Student: An isoleucine on a strand, between a glutamate and an arginine, marks this site on the chemotaxis protein CheW from Vibrionaceae.

The target is: MSEQALAVAENKDEMVNGEDRLKGSDFLSFDLAHELYGVDIQTVEEIRVWESPTLIPRAPEFILGVINLRGMIVPIMDLRVRFDIGKVEYLPTTVVLILKAGENAGNRMMGIVVDAVSDVIDMGDNSLIPPIGDSVVMPFVSGLLNVDAQVMSLLDVDALLDIDNLVH

The starting minibinder is: PRPYRSAKQAALKVTFLIFRKKIKNMTSDEIIKKAPELLRAAKKDGVSRRDVFREFADFYKFLGGDDKDEFLRLFFEVFRQ

Computed backbone of the complex, before any changes:
């Protein structure tokens, strides 16, 4: 994937009002299973230090449990289990990102466990590279972004939190 | 990007980076309504009062005069010790 193709795509479509959600966007970057991911900071409600959630009987294996967030019961999902990627371990860097889906998901909130959090990445005038490949994670990747010689996969939070659509 | 080396520091630093990015679209009233939630979360995570205040210092400058006083009252109420 060439840097020239990225620059051309950025200038053509990202400056048009049809994709205004990307303008001014900032992404929270994090490590999960030795890969760099990001989510739109507008979807981040809270960042919590990892601690074991309250177990619930007969939950899917990728739902580790629930927490009480100011009176709301919020499920905690481990994407390493859901996507069968990496080793499930809890580190001094492990955090839970409390994410909130958009209006179409009706205030759905869910925590995801991540291995470590990095920086907030400013999209600026950059444009997303279309995702490539057919990995199990690809349906949830809305695009790719080059960050400091790494490739960051941006996650579609609405798709990620809509677990009813992905369970067959 | 280089990840934070502790979850506690990550939660504190990144929470306020995100809040800083959102603050341009918030009124002083909205900031004052959100501040207690952030302060209580940091306290629950065991972050010291001094470290939390250091992260809030620049936010404090965005507040109007009366809101500065209200923020300080909220801050010390949460970290009453």
């Amino acid at each position: 994937m060439s840097e020239q193709a990225l620059a051309v795509a950025e200038n053509k479509d990202e400056m048009v009002n049809g994709e205004d959600r990307l303008k001014g966007s900032d992404f929270l970057s994090f490590d999960l299973a030795h890969e760099l991911y990001g989510v739109d900071i507008q979807t981040v409600e809270e960042i919590r230090v990892w601690e074991s959630p309250t177990l619930i009987p007969r939950a899917p294996e990728f739902i580790l449990g629930v927490i009480n967030l100011r009176g709301m019961i919020v499920p905690i999902m481990d994407l390493r289990v859901r996507f069968d990627i990496g080793k499930v371990e809890y580190l001094p860097t492990t955090v839970v990102l409390i994410l909130k889906a958009g209006e179409n998901a009706g205030n759905r909130m869910m925590g995801i466990v991540v291995d470590a959090v990095s920086d907030v990445i400013d999209m600026g005038d950059n444009s997303l590279i279309p995702p490539i490949g057919d990995s199990v994670v690809m349906p949830f990747v809305s695009g790719l972004l080059n960050v400091d010689a790494q490739v960051m996969s941006l996650l579609d939070v609405d798709a990620l939190l809509d677990i009813d659509n992905l369970v067959h | 990007p280089r990840p934070y080396r502790s979850a506690k520091q990550a939660a504190l630093k990144v929470t306020f980076l995100i809040f800083r990015k959102k603050i341009k679209n918030m009124t002083s009233d909205e900031i004052i309504k959100k501040a207690p939630e952030l302060l209580r979360a940091a306290k629950k995570d065991g972050v010291s009062r001094r470290d939390v205040f250091r992260e809030f210092a620049d936010f404090y400058k965005f507040l109007g005069g009366d809101d500065k006083d209200e923020f300080l009252r909220l801050f010390f109420e949460v970290f009453r010790q």

How should I read the trials?

Tutor: Every structure and every effect on binding here is a computational prediction, not a measurement. Each trial alters the parent sequence, meaning the best design so far.

Student: What do A11F, T15L and K21E do in the binder's first helix?

Tutor: The variant is predicted to bind much more weakly, with no reliable placement. A11 rests on target I47, which T15 grazes, and K21 pairs with target D26. Crowding or charge repulsion could be responsible.

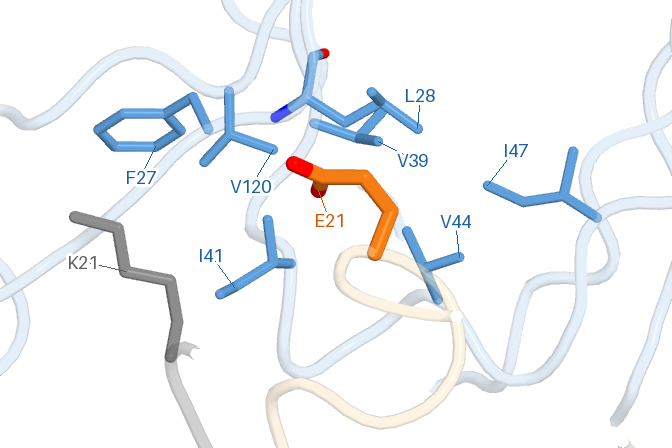
K21E is overlaid on the parent's pose near target I41 and V120, with the old side chain gray, the new orange and target residues blue. In every panel, a dashed line is a polar contact in that particular model; only those that persist from model to model count as bonds in the text.

Student: And K34H, in the second helix?

Tutor: The modelled interface deteriorates sharply, leaving the pose uncertain. K34 has no stable target contact in this parent, so the contacts don't explain it.

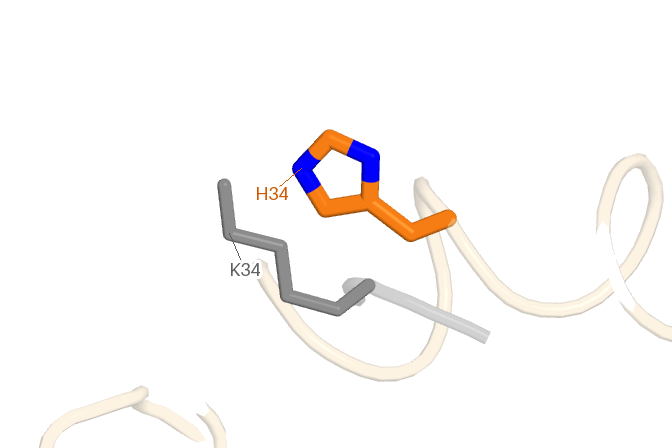
K34H is shown with no target residue near enough to draw.

Student: What about S6A, A10S and A11G?

Tutor: The modelled interaction gets much weaker, and no dependable pose emerges. Binder S6, in the opening loop, and A10 only brush the target. Glycine removes the methyl that meets target I47 and may loosen the helix, though its share is unknown.

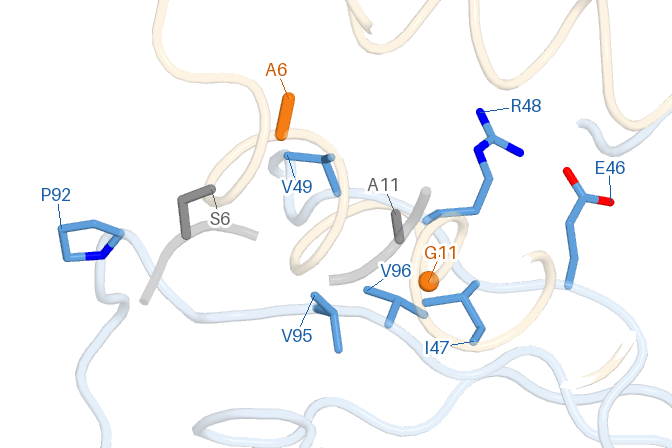
A11G and S6A are overlaid on the parent's pose near target I47 and P92.

Student: Suppose A11G comes with R2K and A7R?

Tutor: Predicted binding is far weaker, with the placement unresolved. R2 only skims target S118, but A7 nestles against target V49 and T93, its backbone bonded to that of P92. Arginine may not fit there.

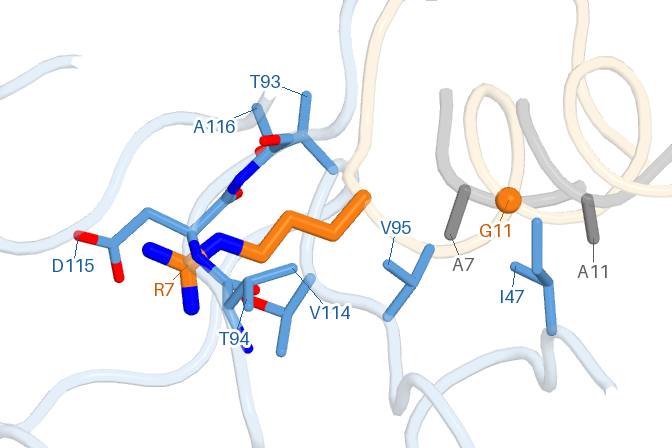
A7R and A11G are overlaid on the parent's pose near target I47 and T93.

Student: How does L17K fare?

Tutor: It is predicted to bind more tightly and joins the parent sequence. Lysine keeps leucine's contact with target V120 and adds a salt bridge to D119. Its long carbon chain and charged tip seem to suit these greasy and acidic neighbors. Binder D45 also gains a bridge to target R48.

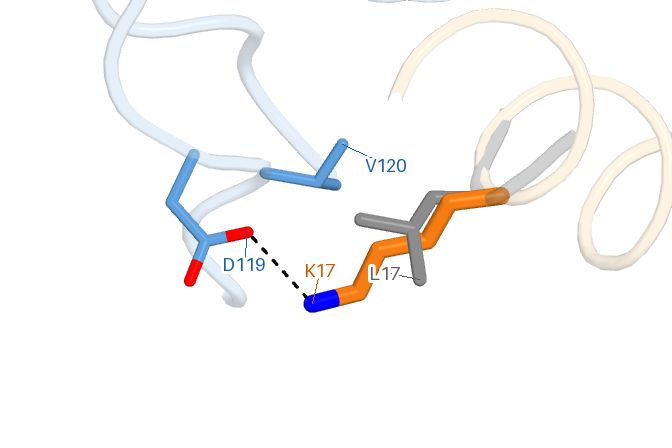
L17K appears beside target D119 and V120.

Student: What follows from A10G, K17R and K34R?

Tutor: The modelled interface deteriorates greatly. R17 still bridges to target D119 but leaves V120, and R34 loses the hydrogen bond that K34 now makes to target E45's backbone. G10 still grazes target V117, but may destabilize the helix.

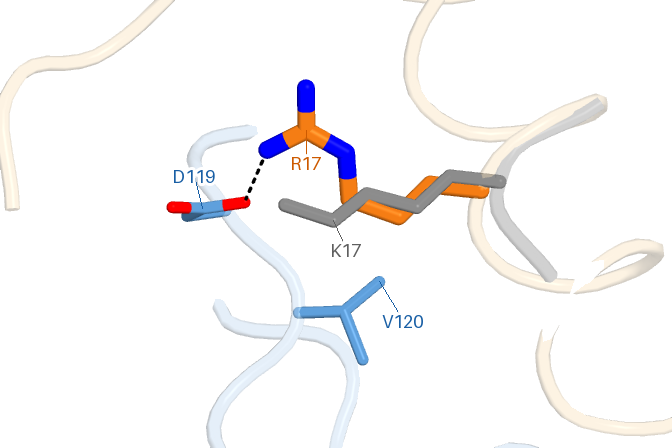
K17R appears beside target D119 and V120.

Student: And I18V alone?

Tutor: The modelled interaction gets weaker. From the first helix, isoleucine reaches target I41 and V44, whereas valine reaches only I41. The extra carbon probably helps fill this hydrophobic patch.

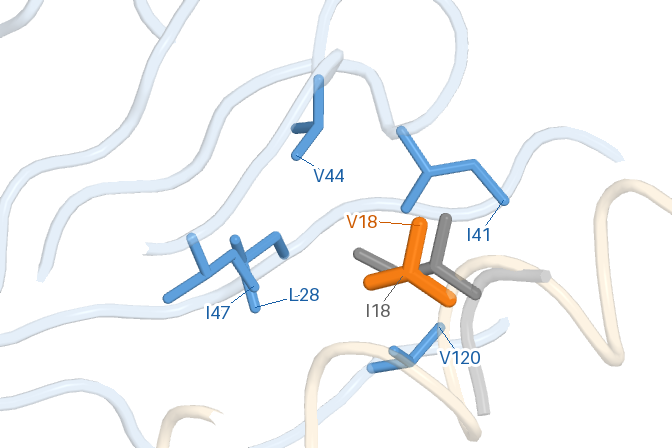
I18V is shown with target I41 and V44.

Student: What if P1S and K8H accompany I18V?

Tutor: That design is predicted to bind much more weakly. Serine gives up proline's packing on target L36, S118 and V147, and V18 again misses V44. H8 settles against target V49, but the pose shifts, and binder Y4 and A7 lose their backbone hydrogen bonds to target V117 and P92.

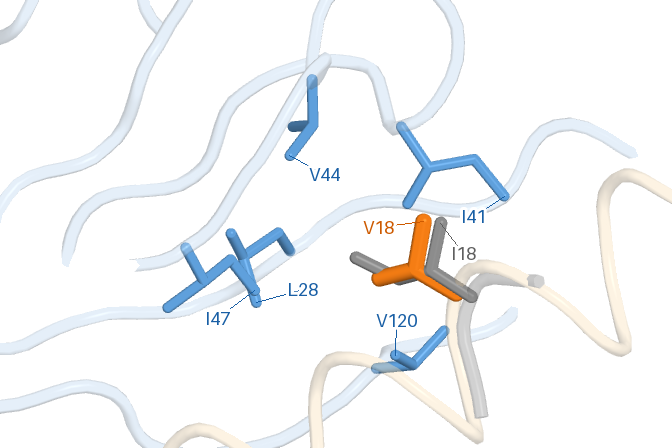
I18V is shown among target L28, I41 and V44.

Student: What does A10I do?

Tutor: The modelled interface deteriorates severely. Isoleucine, like alanine, hardly touches target V117, while binder P1 loses its packing. The larger side chain may displace the opening loop, outweighing contacts gained elsewhere.

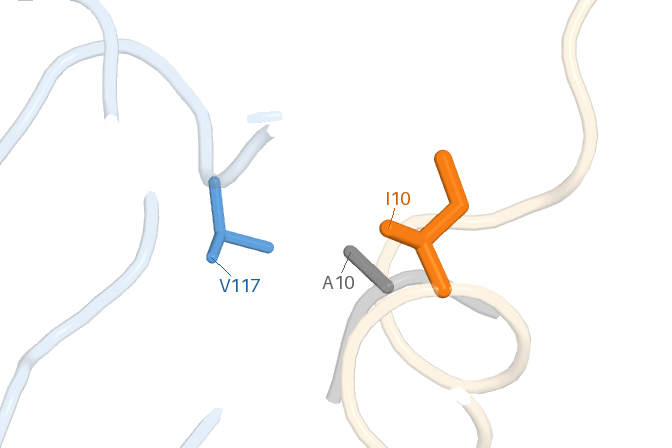
A10I appears beside target V117.

Student: How about K21R?

Tutor: It is predicted to bind more weakly. Arginine keeps lysine's bridge to target D26 and its packing on I41 and V120, so local contacts offer no explanation. Farther away, binder D45 loses its bridge to target R48.

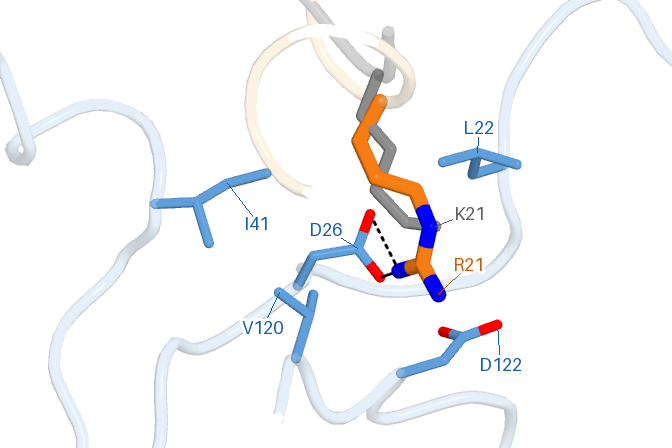
K21R is shown near target D26, I41 and V120, with the parent overlaid on the new pose.

Student: And A7L, K17E and K22R together?

Tutor: The modelled interaction gets far weaker, without a trustworthy pose. Leucine may crowd A7's niche, and glutamate may repel target D119, the partner of K17. Arginine could also disturb K22's hydrogen bonds to the backbone of target I41 and V44.

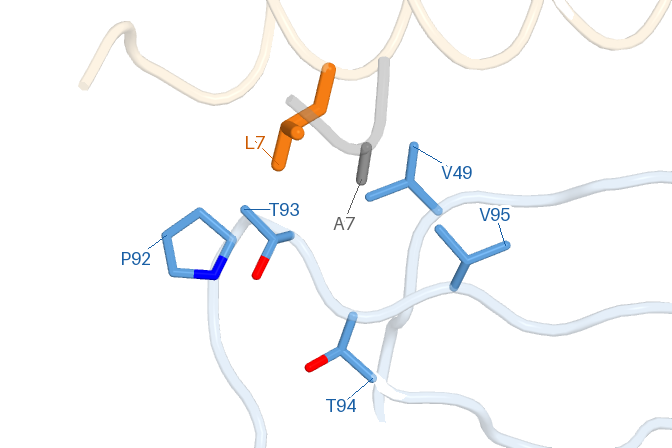
A7L is shown with target V49, P92 and T93.

Student: What happens with R2Q, A11E and N25D?

Tutor: Predicted binding weakens greatly. E11 trades alanine's contact with target I47 for R48 and V49, including a hydrogen bond to V49's backbone. Q2 and D25 only skim the target, and binder K17 comes off target V120. The new contacts apparently fail to repay the lost packing.

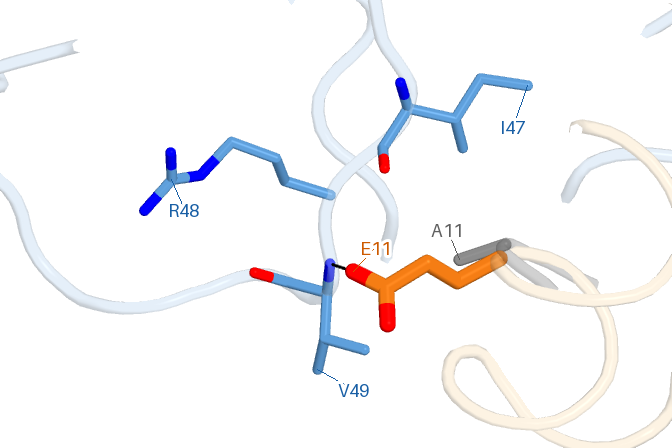
A11E appears beside target I47, R48 and V49.

Student: What about I18K, N25S and D45R?

Tutor: The modelled interface deteriorates sharply, and the binder sits differently. K18 hydrogen-bonds to the target backbone but loses isoleucine's packing on target V44. R45 abandons aspartate's contacts with target R48 and V49, plausibly through repulsion. Binder position 25 makes no lasting contact either way.

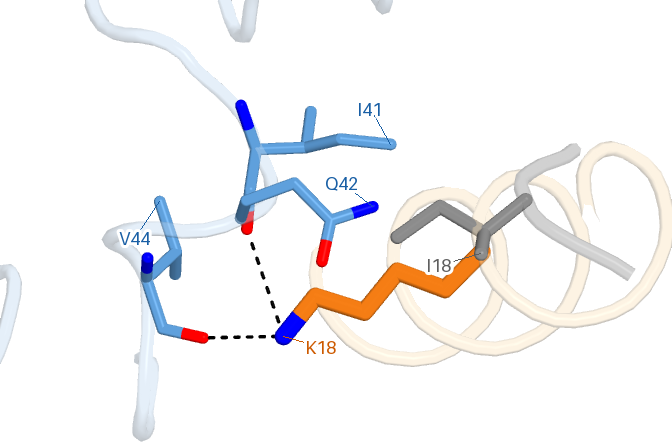
I18K is shown near target I41, Q42 and V44, with the parent overlaid on the new pose.

Student: How do Q9S, T15S and E37N fare?

Tutor: The modelled interface improves, and all three enter the parent sequence. Position 9 stays clear of the target, and 15 still grazes target I47. N37 lies against target R70 without glutamate's salt bridge. Meanwhile, binder A41 gains packing on target E46, and binder D45 bonds to target V49's backbone. The second helix may seat better, but no single change can take the credit.

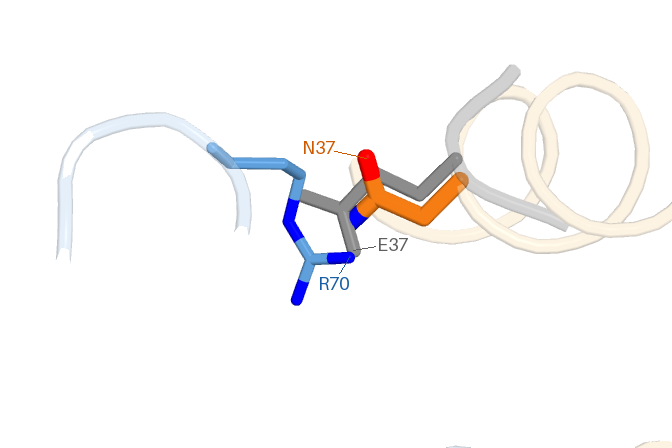
E37N appears beside target R70.

Student: And A41L?

Tutor: The variant is predicted to bind much more weakly. Leucine loses alanine's contact with target E46 and merely brushes I47. Binder K44 stops packing on target R48, and D45 loses its salt bridge and hydrogen bond, suggesting that the bulk pushes the second helix away.

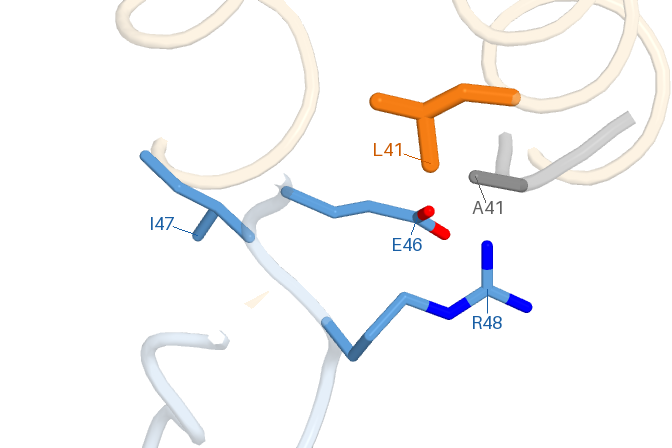
A41L is shown with target E46, I47 and R48.

Student: What do V14Q, K22R and K34H do?

Tutor: The modelled interaction gets far weaker, and the binder cannot be placed reliably. In the parent, V14 lies on target I47 and V117, K22 bonds to the target backbone, and K34 pairs with target E45. Burying a polar glutamine could be costly, as could replacing either lysine.

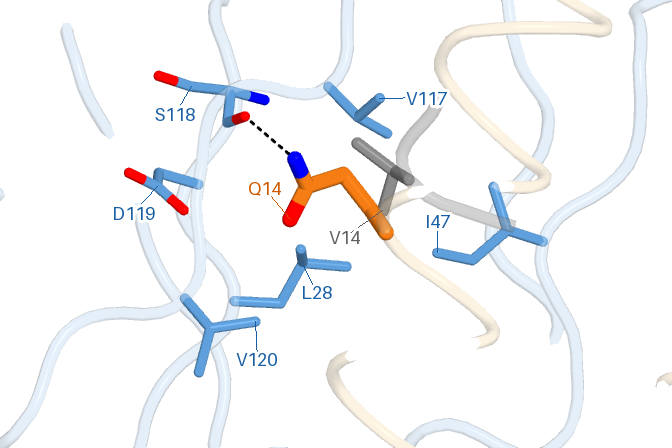
V14Q is shown among target L28, I47 and V117.

Student: Which design is best overall?

Tutor: The one carrying Q9S, T15S, L17K and E37N, which is predicted to bind much more tightly than the start.

Its sequence is: PRPYRSAKSAALKVSFKIFRKKIKNMTSDEIIKKAPNLLRAAKKDGVSRRDVFREFADFYKFLGGDDKDEFLRLFFEVFRQ

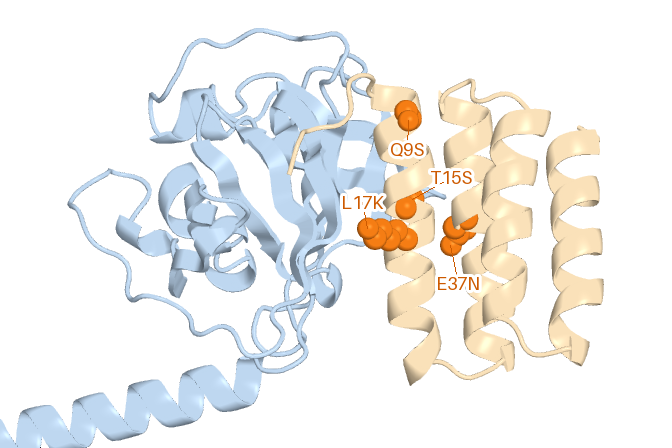
The whole final complex shows the target in pale blue and the binder in pale orange, with side chains that differ from the start as orange spheres.

Student: So what does this target want from a binder?

Tutor: The predictions favor a hydrophobic face on the first helix, with A11 and V14 against target I47, and I18 spanning target I41 and V44. Lysines border it: K17 and K21 pair with target D119 and D26, while K22 bonds to the target backbone. Near the binder's N terminus, P1 supplies packing, and Y4 and A7 supply backbone hydrogen bonds.

On the second helix, they favor K34 near target E45, a small A41 against target E46, and an acidic D45 facing target R48.

They disfavor bulk at binder positions 10 and 41, valine at 18, arginine at 21 and histidine at 34. Large residues at 7, replacements for A11 and acids at 17 or 21 also look unfavorable, though that evidence comes only from combined changes.